# Reshaping a minibinder against cytochrome c

A phenylalanine projected from a helix of cytochrome c from Lacihabitans soyangensis, amid a patch of isoleucine, valine and leucine bordered by polar residues. This patch was the site for a 71-residue minibinder. All structures and binding effects described here were predicted by evaluating modelled interfaces, and none was measured.

Target sequence: MDEINNPSLNEINNPSLIKNVFGETLFKNNCAQCHNANASMLVGPGLAGIKERRDEEWLIKWIQNPQKVIQSGDKYAIKLFEKFNKTEMTAFTNFKEEEILAILEYIDEYNQSQKAIP

Starting binder: NYLSFEEIAEYIYRAWDSNRRQGKDPESAIATFLNYFSKKQLERIVKFAAEKNKKMKADFLELLEVITSIQ

Predicted structure:
């Protein structure tokens, strides 16, 4: 939890918080209409554990251009496409990699906050 | 490991710009930041960045106007 009682440099200048809020913002504006950050399905699959299912490089390509990944013959992408009644995910061709990584980190942080810390 | 106010303003700007690029409401891009920071904090940060960053001054001033307009 961030310390916001005093708007001092320390509270405002928390890089982890700023980056997480940035990722949350991008997620809420671009992903949340179809995806929950947890494991539950909405329009598409819940995104909990997504980095464990696919690596970051794959996810970047998928988010930027899902149709290209499907057309490449990627089995995971084709199965996902068919599972969701051939519903196309929006291509985010103008997302920078660092923006996608921020979204993924937000999802990971969100789900870690729901689990007991070993 | 501190971010300058200019760097923080760039994160806010990038979120706002992302909404514009995606055809979404600019205010909703800022709404998430307002869950964690006050309107005054955001205004101070963006105003400072506009005064310091000549290259992005116009962009930050436009962003400041959006933040100020939010109730």
């Amino acid at each position: 939890m961030d310390e916001i009682n005093n708007p001092s440099l320390n509270e405002i200048n928390n890089p982890s918080l700023i980056k997480n809020v940035f990722g949350e913002t991008l997620f809420k504006n671009n992903c949340a209409q179809c995806h929950n950050a947890n494991a539950s399905m909405l329009v598409g699959p819940g995104l909990a554990g997504i980095k464990e299912r696919r690596d970051e490089e794959w996810l970047i390509k998928w988010i930027q251009n899902p149709q290209k990944v499907i057309q490449s013959g990627d089995k995971y992408a084709i199965k996902l496409f068919e599972k969701f009644n051939k519903t196309e995910m929006t291509a985010f061709t103008n997302f920078k990699e660092e923006e996608i990584l921020a979204i993924l980190e937000y999802i990971d942080e969100y789900n870690q906050s729901q689990k007991a810390i070993p | 490991n501190y971010l300058s106010f200019e760097e923080i303003a760039e994160y806010i700007y990038r979120a706002w710009d992302s909404n514009r690029r995606q055809g979404k409401d600019p205010e909703s891009a800022i709404a998430t930041f307002l869950n964690y920071f006050s309107k005054k904090q955001l205004e101070r940060i963006v105003k400072f960045a506009a005064e310091k960053n000549k290259k992005m001054k116009a962009d930050f001033l436009e962003l400041l106007e959006v933040i100020t307009s939010i109730q």

Each design was made from the best one so far, the incumbent, and compared with it. The starting binder held that place until another outranked it.

## Design 1: Y2R, F33G, Y36H, F37Y

The binder's loop residue Y2 lay against target N10 and N13. Its F33 and Y36 in helix 2, with F37 just beyond, covered target residues including L17, I18, V21 and F22. With all four changed, predicted binding was far weaker, and no reliable pose emerged. Glycine probably left a cavity and loosened the helix.

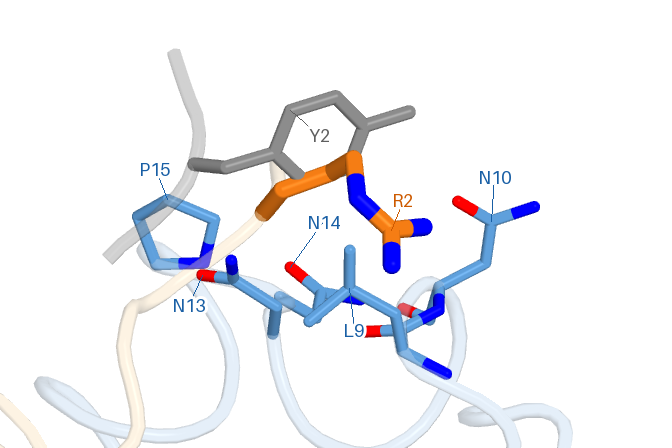
Y2R overlaid on the earlier pose near target N10 and N13, with the old side chain gray, the new orange and target residues blue. Throughout, dashed lines are the polar contacts of just the one model drawn; only those that persist from model to model count as bonds in the text.

## Design 2: Y2S, F5L, Y11R, T32S

In helix 1, binder Y11 rested on target I18, K19 and F22, and F5 grazed target L9. These changed along with Y2 and T32, which met target E24 and T25. The design ranked far lower and could not be placed with confidence. Arginine may have suited neither the nonpolar patch nor the positive charge of target K19.

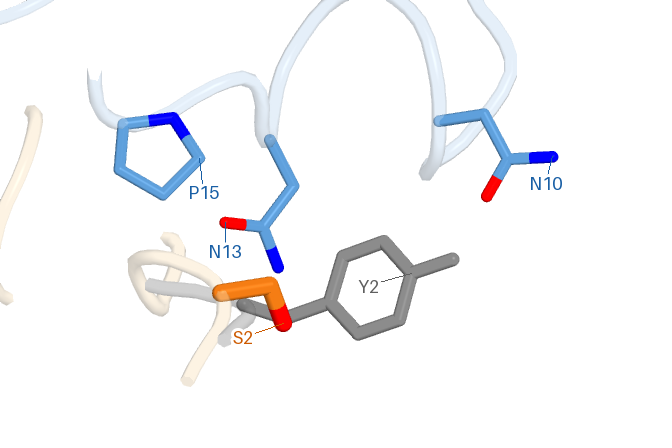
Y2S overlaid on the earlier pose, beside target N10, N13 and P15.

## Design 3: L3F, S18G, R21D, Y36L

Binder R21 formed a salt bridge with target E99, and Y36 a hydrogen bond with target E24. L3 touched target P15 and I18, while S18 skimmed the surface. Their replacement was computed to be highly unfavorable. No dependable pose remained, but aspartate facing target E99 plausibly turned attraction into repulsion.

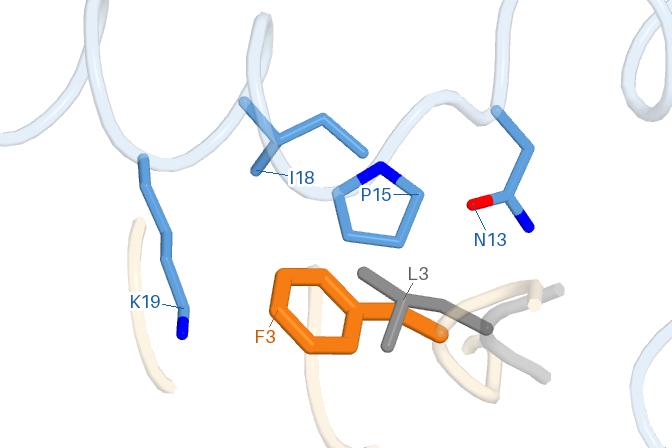
L3F beside target N13, P15, I18 and K19.

## Design 4: R21N, T32Q, F37R, Q41K

Binder F37 and, in helix 3, Q41 both leaned on target I12. They became positively charged, while R21 and T32 became amides. Predicted binding weakened greatly, leaving the pose uncertain. A charge among nonpolar side chains and the loss of the salt bridge were both likely costs.

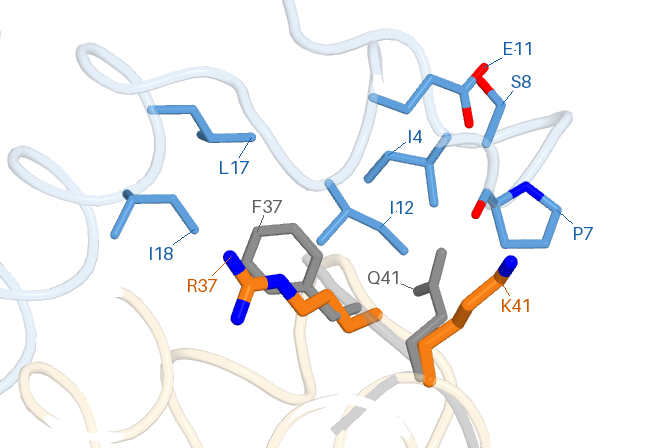
F37R and Q41K overlaid on the earlier pose, near target I12, L17 and I18.

## Design 5: F5M, Y11L, A29L, F33L

Leucine replaced binder Y11 and F33, both in contact with target F22, and A29, which brushed target T25 and N29. F5 became methionine. This combination ranked far below the incumbent, without a credible pose. Leucine keeps hydrophobicity but perhaps could not reproduce the broad faces of the rings.

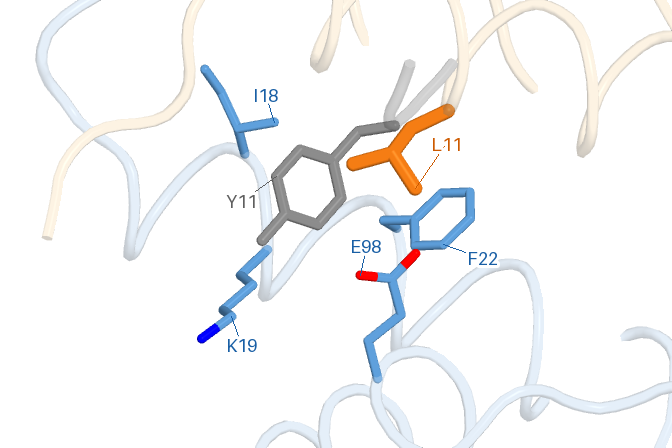
Y11L with target I18, K19, F22 and E98.

## Design 6: R14Y, A15E, F33Y, Y36S

Binder R14, A15 and F33 surrounded target F22, and Y36 lay across target L17, V21 and E24. The changes were computed to be strongly unfavorable, and the binder found no settled position. Crowding a glutamate into alanine's space and removing the Y36 ring were plausible causes, though neither was isolated.

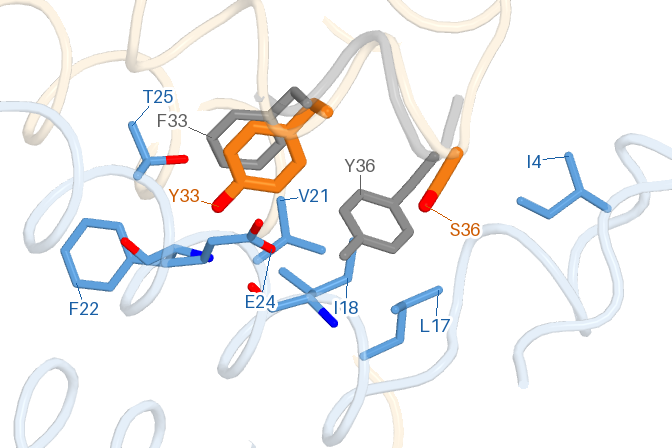
Y36S and F33Y overlaid on the earlier pose, near target L17, V21, F22 and E24.

## Design 7: A29M, Q41T, I45L

Binder Q41 and I45 contacted target I12 from helix 3, while A29 only just reached target T25 and N29. Predicted binding was weaker after the changes. T41 and L45 kept target I12 and added S8 and L9, respectively, and binder R44 gained a hydrogen bond to target N6. These added contacts did not explain the decline.

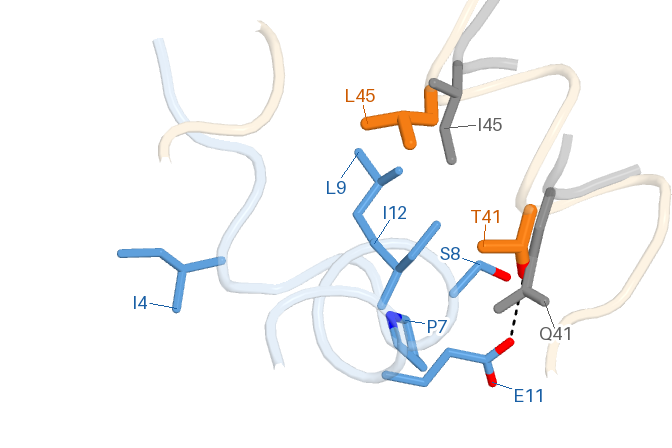
Q41T and I45L near target S8, L9 and I12.

## Design 8: L3F, A15V, Q22L

Binder L3 sat on target P15 and I18, A15 on target F22 and T25, and Q22 on target F92. The design ranked much lower. F3 and V15 retained the same partners, while L22 shifted to target F95. The contacts offered little explanation, although branched valine may have fitted the helix less well than alanine.

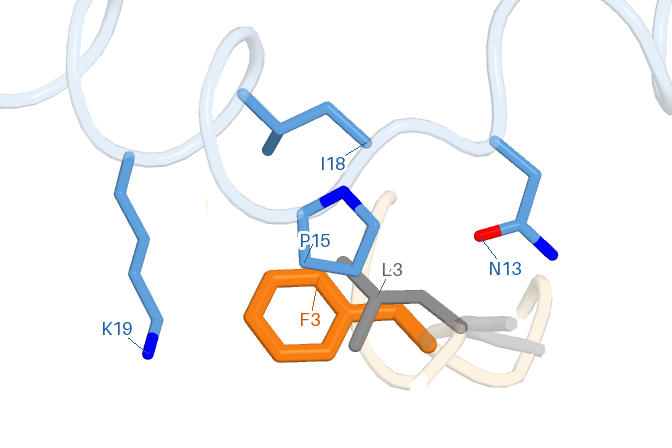
L3F among target N13, P15, I18 and K19.

## Design 9: N19R, T32V, F33R

Binder N19 hydrogen-bonded to target N29, and T32 and F33 shared target T25. With two arginines and a valine in their places, predicted binding was much weaker. No trustworthy pose resulted, possibly because R33 brought a charge against nonpolar target V21 and F22.

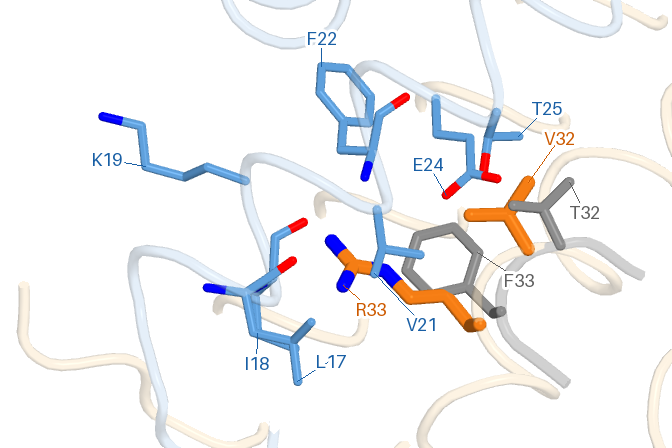
F33R and T32V overlaid on the earlier pose, near target V21, F22, E24 and T25.

## Design 10: F5S, N19D, S28W, Y36E

Acids replaced binder N19 and Y36, the hydrogen-bond partners of target N29 and E24. The lightly engaged F5 and S28 also changed. The set was computed to be unfavorable. D19 kept its bond and W28 settled against target N29, but E36 lost target L17 and sat near the negative target E24. That repulsion probably contributed.

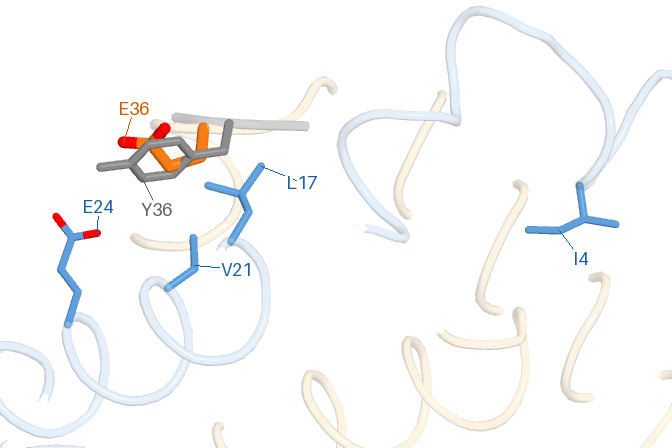
Y36E with target I4, L17, V21 and E24.

## Design 11: L3Q, F5L, S18M, S28V

Binder L3 covered target P15 and I18, whereas F5, S18 and S28 made only glancing contacts, S18 with target L26, N30 and F95. The result ranked far lower and had no clear pose. Glutamine may have been too polar for the first patch, or methionine too large for serine's space.

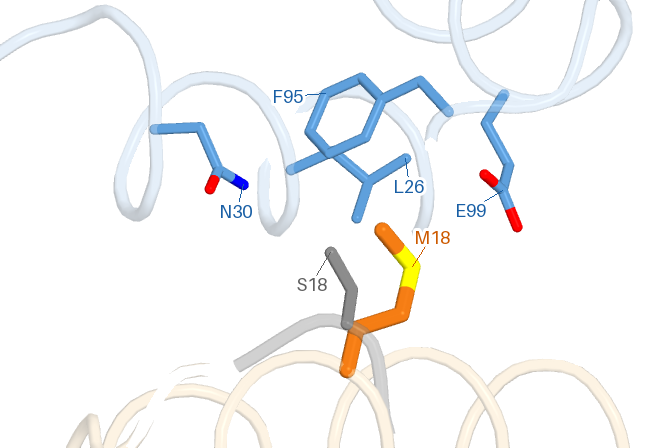
S18M near target L26, N30, F95 and E99.

## Design 12: Y2Q, R14H, Q22H, Q41V

Binder Y2, R14, Q22 and Q41 touched target N13, F22, F92 and I12, respectively. Changing them weakened predicted binding. Q2 kept target N13 but lost N10, H14 scarcely reached target F22, and H22 moved to target N94 and F95. Thinner packing at binder positions 2 and 14 was a possible cause.

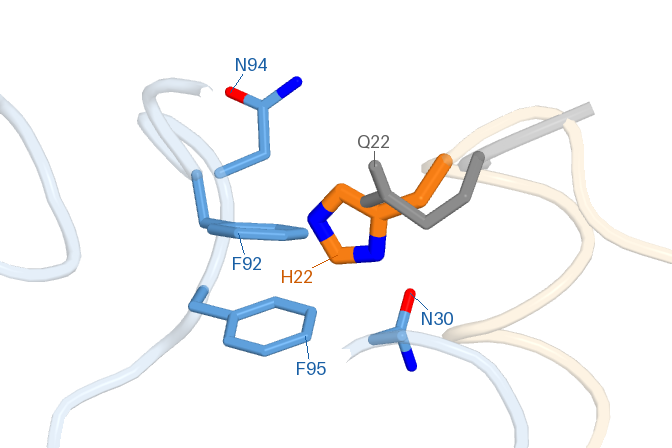
Q22H beside target N30, F92, N94 and F95.

## Design 13: K24E, T32R, F33L

From the loop after helix 1, binder K24 hydrogen-bonded to the backbone of target N29, while T32 and F33 pressed against the target helix. The replacements were computed to be very unfavorable. With the pose unresolved, crowding by R32 and loss of the ring at 33 were only candidate explanations.

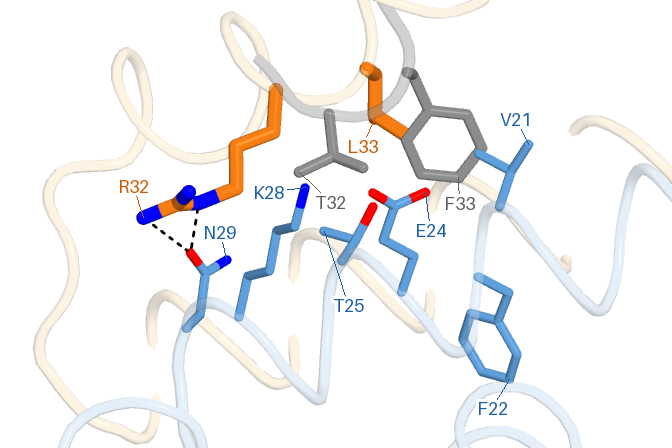
T32R and F33L near target V21, F22, E24, T25 and K28.

## Design 14: A15Q, F33M, Y36F

Binder A15 and F33 both met target F22 and T25, and Y36 bonded to target E24. Predicted binding became far weaker, with no convincing pose. Phenylalanine lacks tyrosine's hydrogen-bonding hydroxyl, and glutamine probably needed more room than position 15 offered.

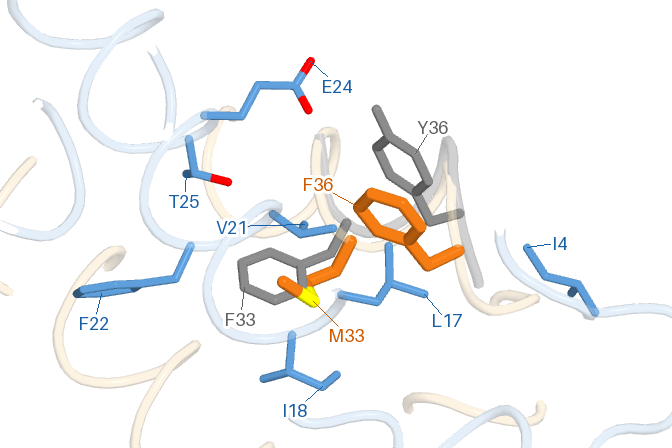
Y36F and F33M overlaid on the earlier pose, near target V21, F22 and E24.

## Design 15: Y11F, R14N, A15F, F33Y

All four original binder residues bordered target F22. The changed design ranked far below the incumbent and could not be reliably positioned. A15F was the greatest increase in size and may have held the helices apart, consistent with the earlier enlargements there.

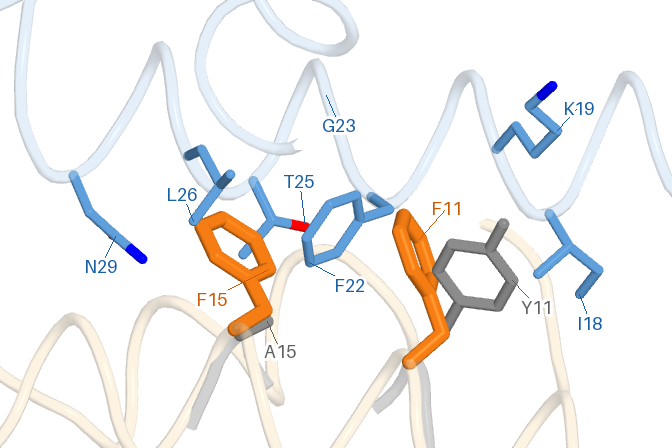
Y11F and A15F overlaid on the earlier pose, near target I18, K19, F22 and T25.

## Design 16: L3M, N19I, M56K

Binder L3 made a backbone hydrogen bond to target N13, N19 bonded to target N29, and the loop residue M56 had no lasting target contact. Predicted binding was stronger, and this design became the incumbent, carrying all three changes forward.

M3 still covered target P15 and I18, and its backbone now paired with that of target I12. I19 lay against target N29 without a hydrogen bond. Binder F37 lost target L17, and Q41 lost target I12. Flexible methionine or nonpolar packing at 19 may have helped, but their effects could not be separated from that of M56K.

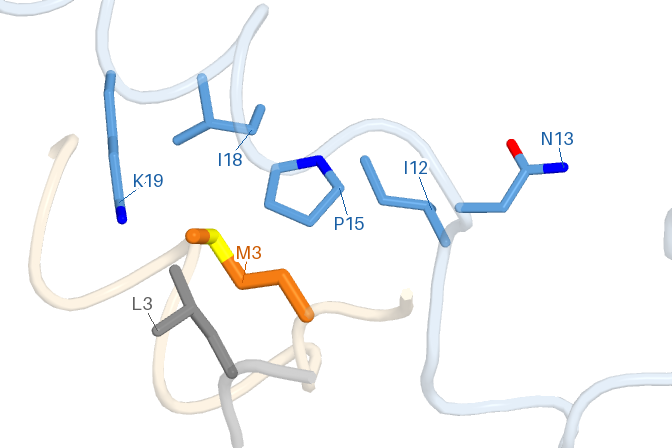
L3M with target I12, N13, P15 and I18.

## Design 17: Y11K, S28N, A29P, F48A

In the new incumbent, binder Y11 covered target I18, K19 and F22, and S28 hydrogen-bonded to target N29. A29 grazed target T25, and F48 in helix 3 met target N10. These changes were computed to be highly unfavorable. K11 lost target K19, N28 made no hydrogen bond, and A48 left the interface. Binder S18 also lost a bond to target E99. Removing two rings likely cost packing, and proline may have strained helix 2.

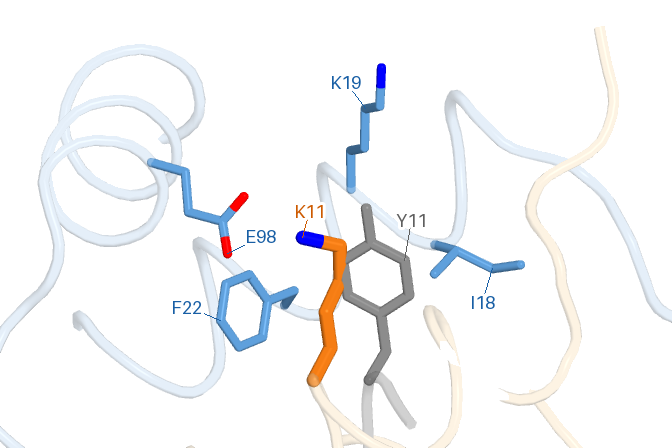
Y11K beside target I18, K19, F22 and E98.

## Design 18: R14L, I19L, A29N, F37M

Binder R14 touched target F22 and formed a salt bridge with target E98, while F37 spanned target I12 and I18. I19 and A29 lay by target N29 and T25, respectively. The design ranked lower. L19 and the binder's new N29 kept those neighbors, but L14 lost the salt bridge and M37 lost target I18. These losses perhaps outweighed new contacts from binder M3 and I8 to target N13.

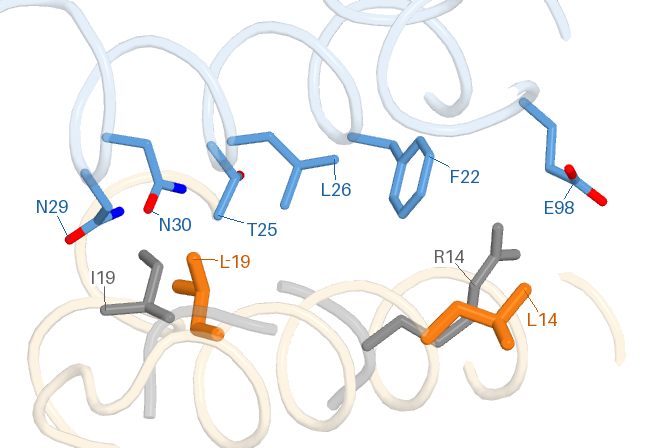
I19L and R14L near target F22, N29 and E98.

## Design 19: N1S, W16F, K24I, F33Y

Binder N1 skimmed target residues I12 to P15, and K24 brushed target N29, N30 and Q33. F33 rested on target V21, while W16 in helix 1 had no persistent target partner. The design ranked higher and became the incumbent.

I24 now nestled against target N29, Y33 kept target V21, and binder R44 reached target L9. The R14 salt bridge and S28 hydrogen bond disappeared, so neither seemed essential. Closer loop packing with a ring retained at 33 may explain the gain, although no change was tested alone.

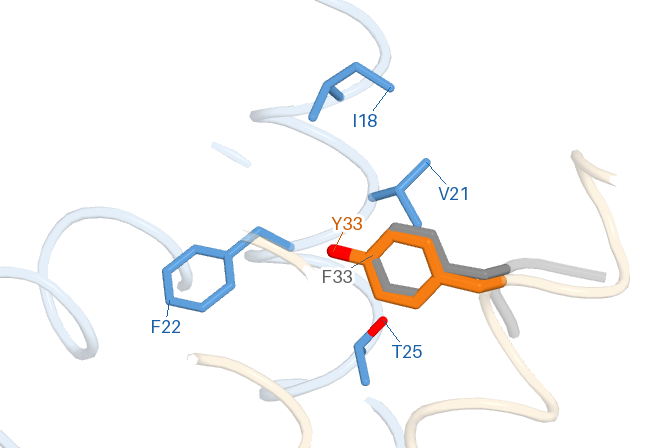
F33Y with target I18, V21, F22 and T25.

## What this target wants from a binder

Design 19 was the best overall and ranked far above the start, with a confidently predicted interface. It carried N1S, L3M, W16F, N19I, K24I, F33Y and M56K.

Final binder: SYMSFEEIAEYIYRAFDSIRRQGIDPESAIATYLNYFSKKQLERIVKFAAEKNKKKKADFLELLEVITSIQ

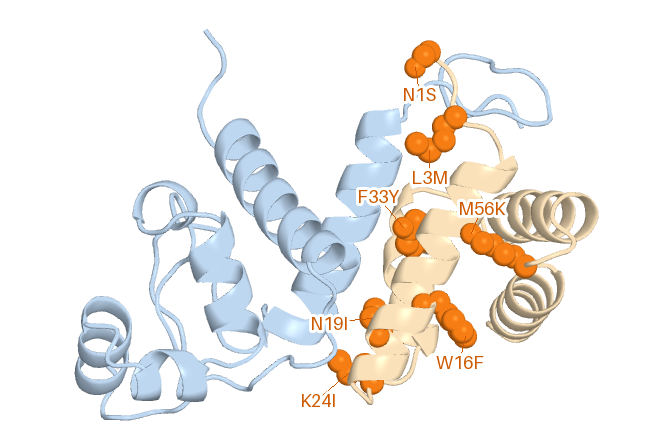
The final complex, with the target pale blue, the binder pale orange and side chains that differ from the start as orange spheres.

The predictions favored aromatic cover for the target's nonpolar patch: binder Y11 on target I18 and F22, Y33 and Y36 on target V21, and F37 on target I12 and I18. They also favored a small alanine at binder position 15, facing target F22 and T25. At the margins, the preferred side chains were nonpolar, with M3 on target P15 and I18, and I19 and I24 around target N29. Polar anchors completed the interface, with binder Y36 bonding to target E24, S18 to target E99, and R21 to target E99 and the N94 backbone.

Designs ranked lower when they enlarged binder position 15, removed the rings at 11, 33, 36 or 37, put charge on the nonpolar patch, or set an acid opposite target E24 or E99. Because the changes always came in groups, these preferences remain inferences from the overall pattern.